A protein surface built mostly from beta strands poses an awkward chemical problem. Greasy side chains lie next to charged ones, and any backbone group that a binder buries needs a hydrogen bond to replace the water it loses. The site here, on a bacterial retroviral-like aspartic protease, is such a surface, and the binder is a nanobody.

The target sequence, which may be one domain of the protein: MSIIRIPLRFTGSKGEKIVYALFDSGATYSCLSTETANEIETPVKLYEPLRIATASESHCVVVEEAMRADFYHDDIRLSDEFMVVPGLSEEAIIGINTLQKWRIKLDFEHDKVIVNPKVAEYILKDLKEPRNKGQRKVE

The starting nanobody: EVQLVESGGGLVQPGRSLTLSCAASGFIFRGRLMGWYRQAPGKQRELVAAIGDKLITFADSVKGRFTISRDNAKNSIYLQMNSLRPEDTALYYCAAFGAESGEAYWGQGTQVTVSS

Every structure and outcome here is computed rather than measured, with each effect judged by comparing predicted interfaces. Numbering runs sequentially along each chain, without an antibody scheme. Each trial mutates the nanobody and is compared with the running best, initially the starting design.

Trial 1 changes alanine 104 to aspartate in CDR3, the third binding loop, where the alanine only grazes the target's Asp111 and Lys112. The mutation is expected to hurt badly. No reliable binding pose emerges, so contacts cannot explain the result. In this sequence, the loop may be unable to offer the new charge a partner.

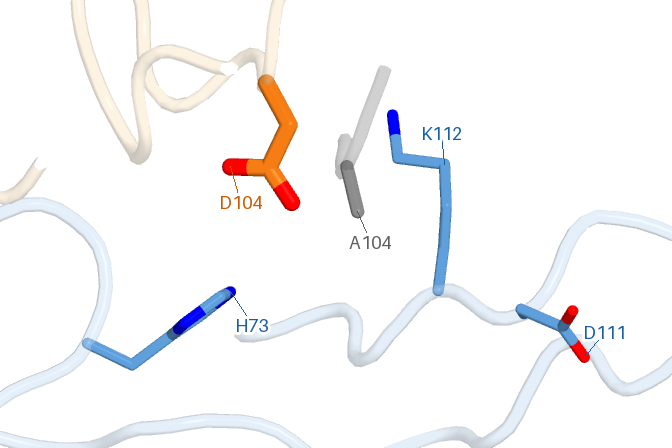
Alanine 104 to aspartate, with the old side chain in gray, the new one in orange, and target His73, Asp111 and Lys112 in blue. Throughout, dashed lines are the polar contacts of just the one model drawn; the description keeps to bonds found in a majority of the models.

Trial 2 takes phenylalanine 97 to tryptophan, replacing a CDR3 ring that rests on the target's Ile6 and Pro7. The variant underperforms in silico. Its placement is uncertain, perhaps because the double ring fits this small hydrophobic patch poorly.

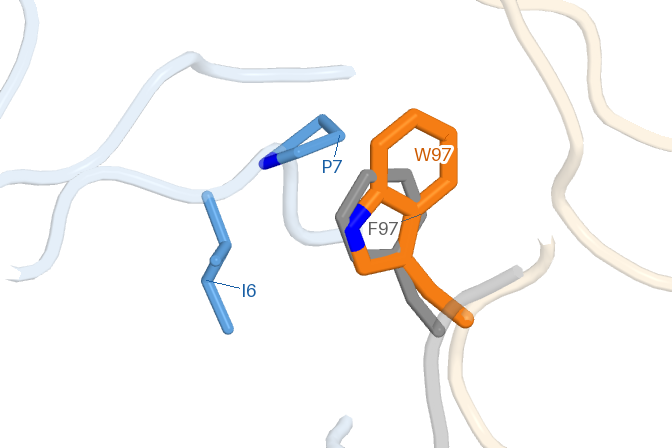
Phenylalanine 97 to tryptophan, beside target Ile6 and Pro7.

In trial 3, the mutation is glycine 102 to valine, at a CDR3 position whose backbone hydrogen-bonds to the target's His73. This is expected to hurt a great deal, and the nanobody has no dependable pose. Valine branches close to the backbone and may forbid a turn that glycine makes easily.

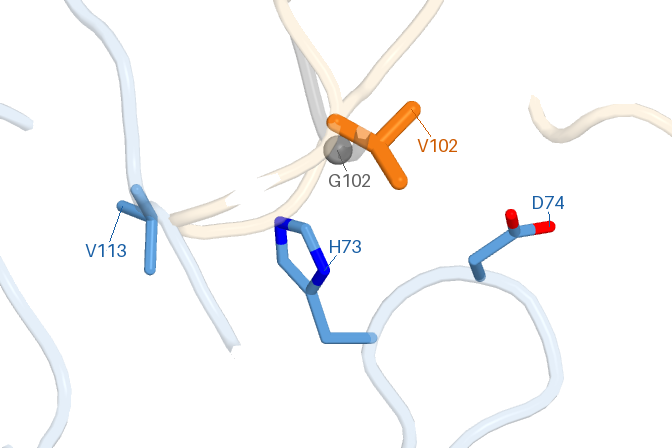
Glycine 102 to valine, laid onto the earlier pose near target His73, Asp74 and Val113.

Trial 4 combines leucine 55 to isoleucine, phenylalanine 97 to valine and alanine 104 to valine. The leucine, in CDR2, lies against the target's Arg9, Glu16 and Ile18, while the phenylalanine covers its Ile6 and Pro7 and the alanine skims its Asp111 and Lys112. The combination underperforms severely in silico, with no convincing pose. Losing the aromatic ring is a plausible cause, but the three effects cannot be separated.

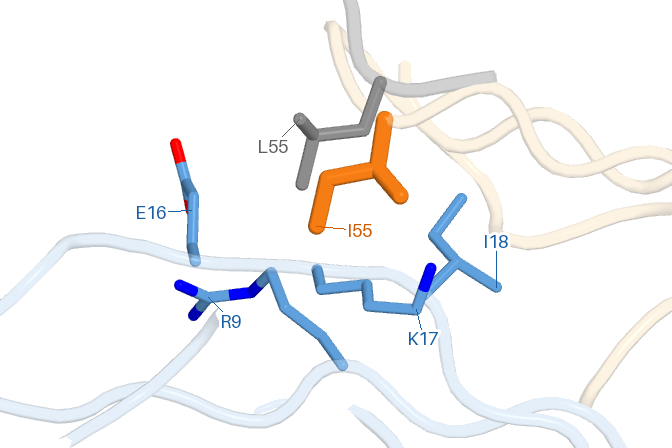
Leucine 55 to isoleucine, laid onto the earlier pose with target Arg9, Glu16, Lys17 and Ile18.

Trial 5 changes threonine 57 to serine, phenylalanine 97 to arginine and glycine 98 to tyrosine. On the target, the CDR2 threonine meets Ile18, the phenylalanine meets Ile6 and Pro7, and the CDR3 glycine brushes His73 and Asp74. Together the mutations are expected to hurt greatly. The model cannot place this variant with confidence. A charge on a greasy patch or a ring in a tight space could each contribute.

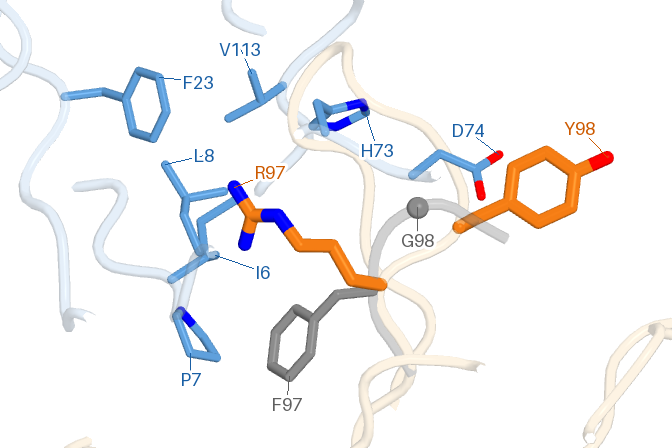
Phenylalanine 97 to arginine and glycine 98 to tyrosine, laid onto the earlier pose near target Ile6, Pro7, His73 and Asp74.

Trial 6 moves to CDR1 with leucine 33 to phenylalanine. The leucine nestles against the target's Pro7, Leu8 and Ile18. In silico, the variant underperforms by a wide margin. It has no trustworthy pose, and since both residues are hydrophobic, size or shape is the likelier problem.

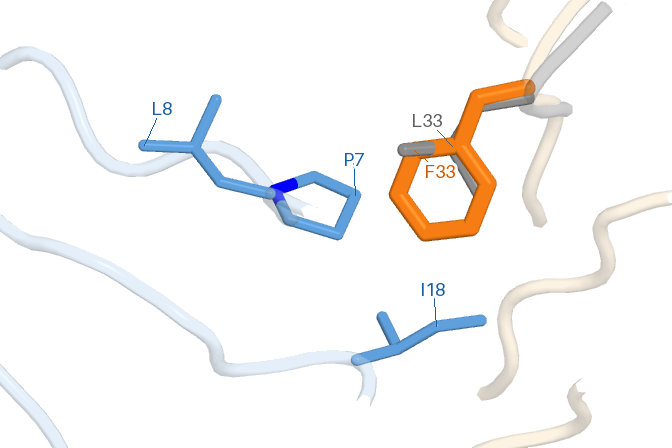
Leucine 33 to phenylalanine, laid onto the earlier pose beside target Pro7, Leu8 and Ile18.

Trial 7 changes glycine 52 to glutamine in CDR2, where the glycine makes only glancing contact with the target's Ile18. This is expected to help a great deal, and the variant becomes the running best. The glutamine just reaches the target's Arg9 and Ile18. Meanwhile, nanobody Leu33 leaves target Ile18, and nanobody Arg45 loses its salt bridge to target Asp111. These contacts do not explain so large a gain, though replacing a flexible glycine may steady the loop.

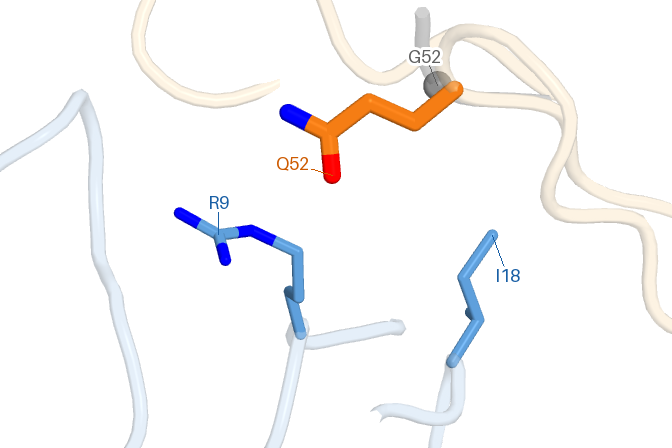
Glycine 52 to glutamine, with target Arg9 and Ile18.

With Gln52 carried forward, trial 8 tests phenylalanine 97 to tyrosine, adding a hydroxyl to the ring over the target's Ile6 and Pro7. It underperforms the running best in silico. The ring keeps both contacts, but two framework hydrogen bonds disappear: nanobody Tyr37 to the backbone of target Arg5, and the backbone of nanobody Leu47 to target Tyr20. Making room for the hydroxyl may nudge the framework out of place.

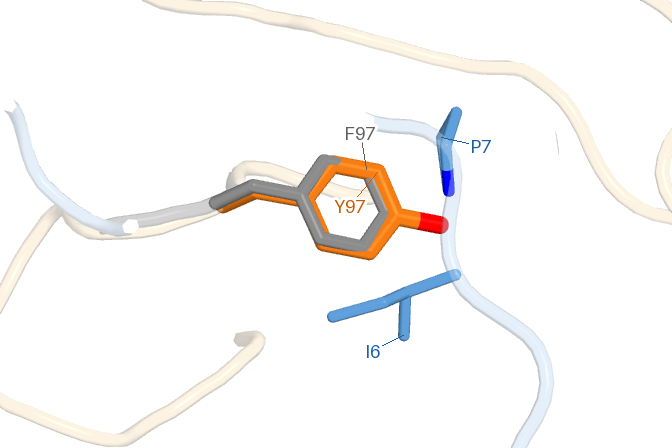
Phenylalanine 97 to tyrosine, beside target Ile6 and Pro7.

Trial 9 takes leucine 33 to asparagine, at a position that now contacts the target's Pro7 and Leu8. The swap is expected to hurt. Asparagine hydrogen-bonds to the backbone of target Pro7, and the salt bridge between nanobody Arg45 and target Asp111 returns. These polar gains apparently fail to repay the loss of well-fitted hydrophobic packing.

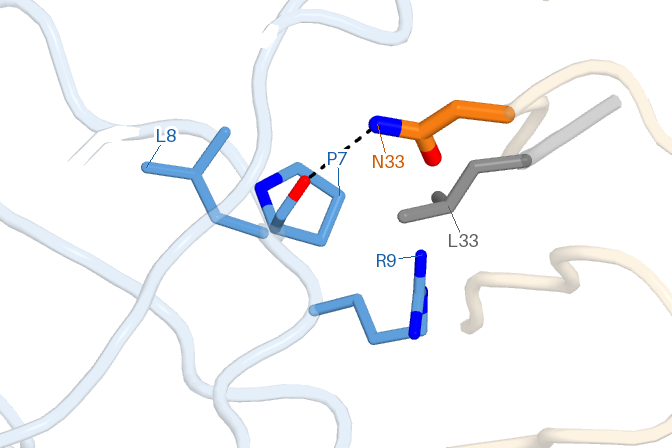
Leucine 33 to asparagine, with target Pro7, Leu8 and Arg9.

Trial 10 revisits alanine 104 to aspartate, in a design where the alanine has no lasting contact with the target. The variant outperforms the running best in silico and takes its place. The aspartate hydrogen-bonds to the target's His73 and Val113 backbone and leans on its Lys112. Nanobody Gln52 gains a hydrogen bond to target Arg9, nanobody Gly102 pairs backbone to backbone with target Val115, and nanobody Glu103 moves its packing from target Lys112 to Ile114.

Only the nanobody's Gln52 distinguishes this variant from that of trial 1. It probably supports a pose in which the carboxylate finds partners, a reminder that a mutation's value depends on the surrounding sequence.

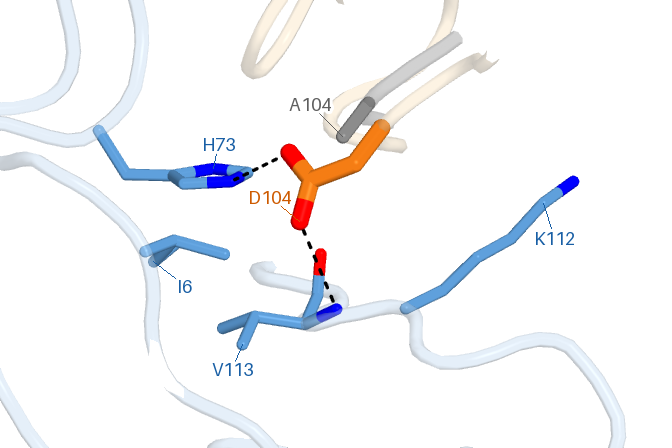
Alanine 104 to aspartate, with target Ile6, His73, Lys112 and Val113.

Trial 11 changes phenylalanine 97 to isoleucine, glycine 102 to serine and aspartate 104 to tyrosine. On the target, the phenylalanine covers Ile6 and Pro7, the glycine pairs with Val115, and the aspartate engages His73, Lys112 and Val113. The set is expected to hurt.

Isoleucine reaches only target Pro7. Serine contacts the target's Lys112, Ile114 and Val115, while tyrosine keeps the aspartate's hydrogen-bond partners and adds packing against target Ile6 and His73. However, nanobody Tyr37 and Gln52 lose their hydrogen bonds, and nanobody Glu103 leaves target Ile114. The losses seem to outweigh the local gains, though no single mutation can be blamed.

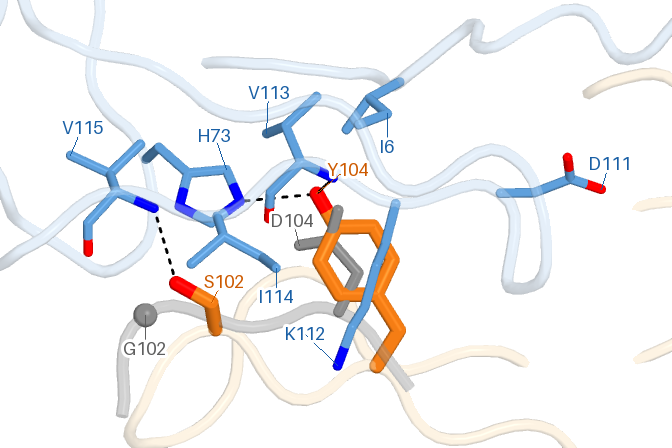
Aspartate 104 to tyrosine and glycine 102 to serine, with target Ile6, His73 and Asp111 through Val115.

Trial 12 combines leucine 55 to valine, serine 101 to asparagine and glycine 102 to asparagine. The leucine spans the target's Arg9, Glu16 and Ile18, while the CDR3 serine grazes target Val115, the glycine's backbone partner. This variant underperforms in silico. Valine trades target Arg9 for Lys17, nanobody Asn101 finds no steady partner, and nanobody Asn102 rests on target Ile76 without the backbone pairing. New contacts elsewhere, including a hydrogen bond from nanobody Gln44 to target Arg5, apparently do not compensate.

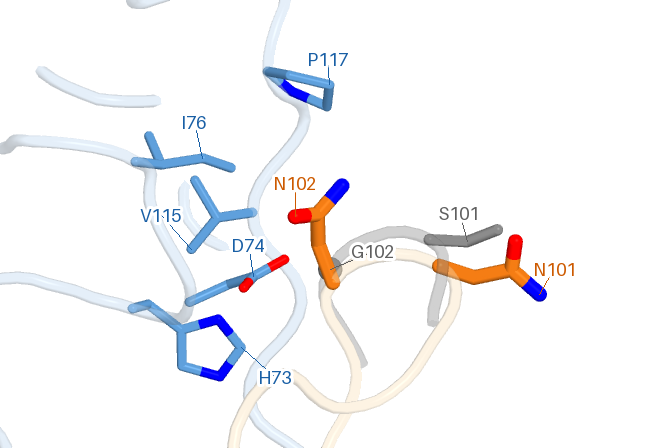
Glycine 102 to asparagine and serine 101 to asparagine, near target His73, Asp74, Ile76 and Val115.

Trial 13 changes serine 101 to proline, again at the residue that lightly touches target Val115. The mutation is expected to hurt severely. The pose shifts, proline makes no stable contact, and nanobody Gly102 loses its backbone bond to target Val115. Proline's ring restricts the backbone and probably bends the loop away from that pairing.

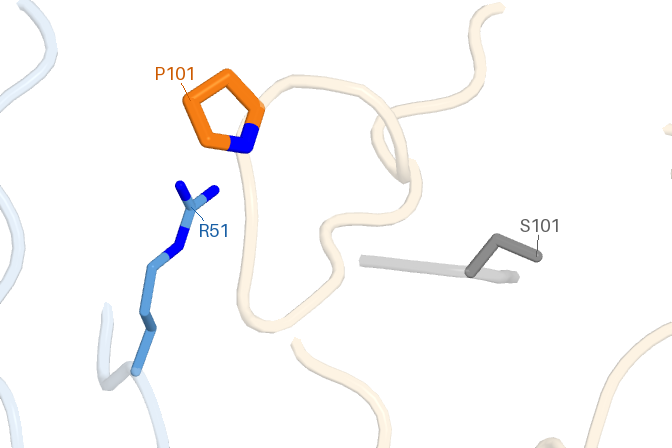
Serine 101 to proline, with the old nanobody laid onto the new pose and target Arg51 drawn.

Trial 14 brings together isoleucine 28 to threonine, arginine 32 to lysine and serine 101 to glycine. In CDR1, the isoleucine has no steady target contact and the arginine forms a salt bridge with target Asp74. The serine grazes target Val115. The trio outperforms the running best in silico, and all three are carried forward. Lysine keeps the salt bridge and also packs against that aspartate, threonine still has no steady contact, and glycine still just brushes the valine. A snugger charge pair or a freer CDR3 turn could be responsible, but neither is tested alone.

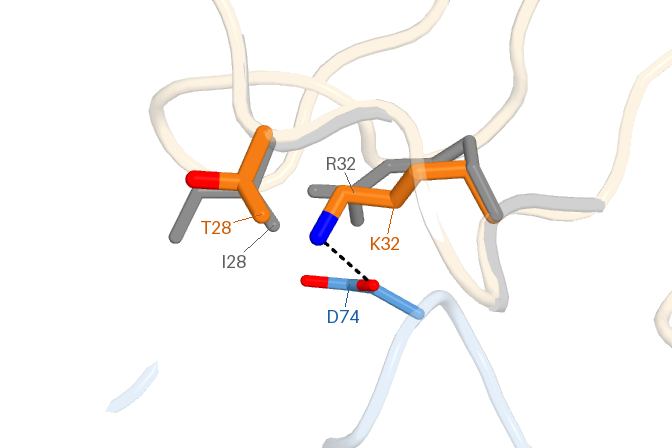
Arginine 32 to lysine and isoleucine 28 to threonine, with target Asp74.

Trial 15 changes aspartate 104 to asparagine, making an amide of the carboxylate that hydrogen-bonds to the target's His73 and Val113 backbone. This is expected to hurt. Asparagine makes neither bond and merely skims target Ile6 and Asp111. Nanobody Lys32 and Glu103 lose packing, and its Gly102 loses the backbone pairing. The position seems to need a side chain that can engage both partners, which the amide does not manage here despite its similar shape.

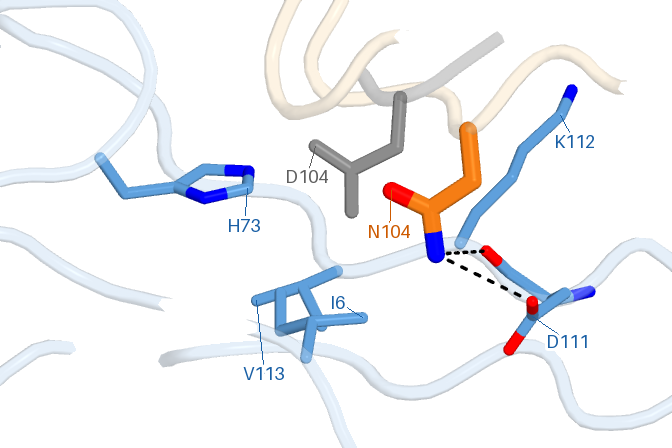
Aspartate 104 to asparagine, with target Ile6, His73, Asp111, Lys112 and Val113.

Trial 16 takes isoleucine 51 to tyrosine, at a CDR2 position in marginal contact with target Ile18. The variant underperforms in silico. The tyrosine's contact is just as faint, and nanobody Trp106 loses its packing on target Ile6. The local contacts offer no explanation, so the larger ring may act indirectly.

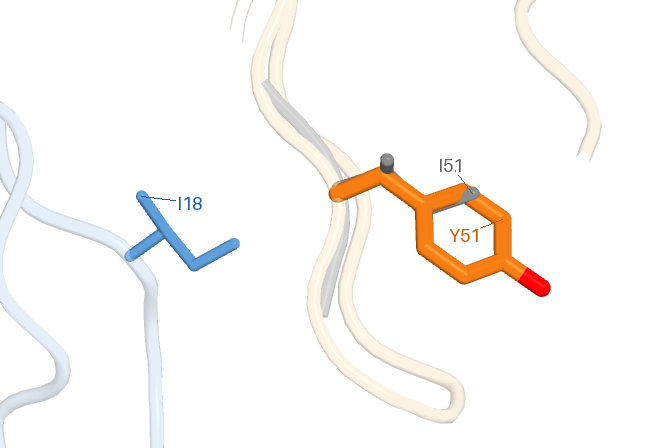
Isoleucine 51 to tyrosine, beside target Ile18.

Trial 17 changes glycine 98 to asparagine, where the glycine lightly touches the target's His73 and Asp74. It is expected to hurt badly. Asparagine packs against both residues and hydrogen-bonds to the histidine's backbone, so the contacts do not account for the drop. The loop may need a conformation here that any side chain would strain.

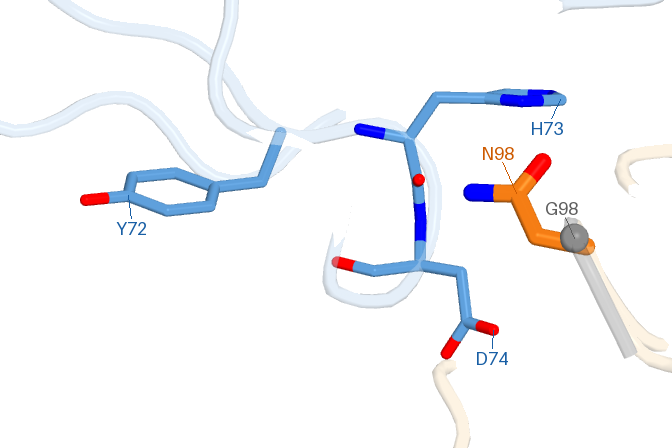
Glycine 98 to asparagine, with target Tyr72, His73 and Asp74.

The best design overall is the variant from trial 14, which far outperforms the start in silico and has a confidently predicted interface. It differs from the starting nanobody by carrying Thr28, Lys32, Gln52, Gly101 and Asp104.

Its sequence: EVQLVESGGGLVQPGRSLTLSCAASGFTFRGKLMGWYRQAPGKQRELVAAIQDKLITFADSVKGRFTISRDNAKNSIYLQMNSLRPEDTALYYCAAFGAEGGEDYWGQGTQVTVSS

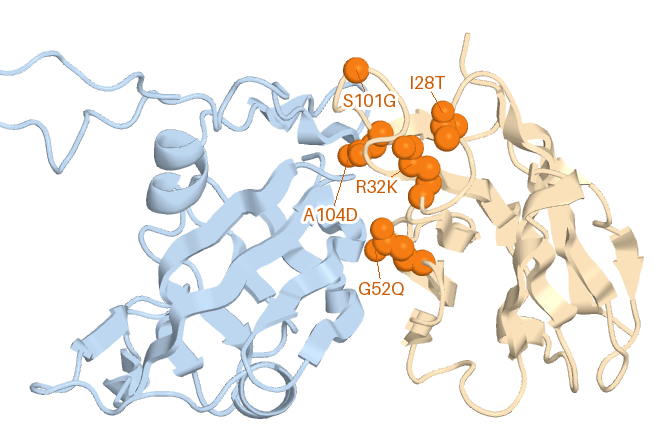
The whole final complex, with the target in pale blue, the nanobody in pale orange and the side chains that differ from the start as orange spheres.

For this target, the predictions favor a closely fitted hydrophobic center. Nanobody Leu33 and Phe97 cover the target's Ile6, Pro7 and Leu8, while nanobody Ala50, Leu55 and Thr57 surround target Ile18. The framework shares the load, with its Tyr37 and Leu47 on target Tyr20 and its Trp106 on target Ile6, Asp111 and Lys112.

Around that center, they favor specific polar partners: a positive residue at nanobody position 32 facing target Asp74, glutamate at 103 facing target Lys112, and aspartate at 104 bonding to target His73 and Val113. That aspartate is expected to help only alongside glutamine at 52, which brings a large predicted gain by itself.

The predictions also favor keeping the nanobody's glycines at 98 and 102. They argue against larger rings at 97, a bulky or polar replacement at 33, tyrosine at 51, proline at 101 and asparagine at 104, even where the substitute makes new contacts of its own.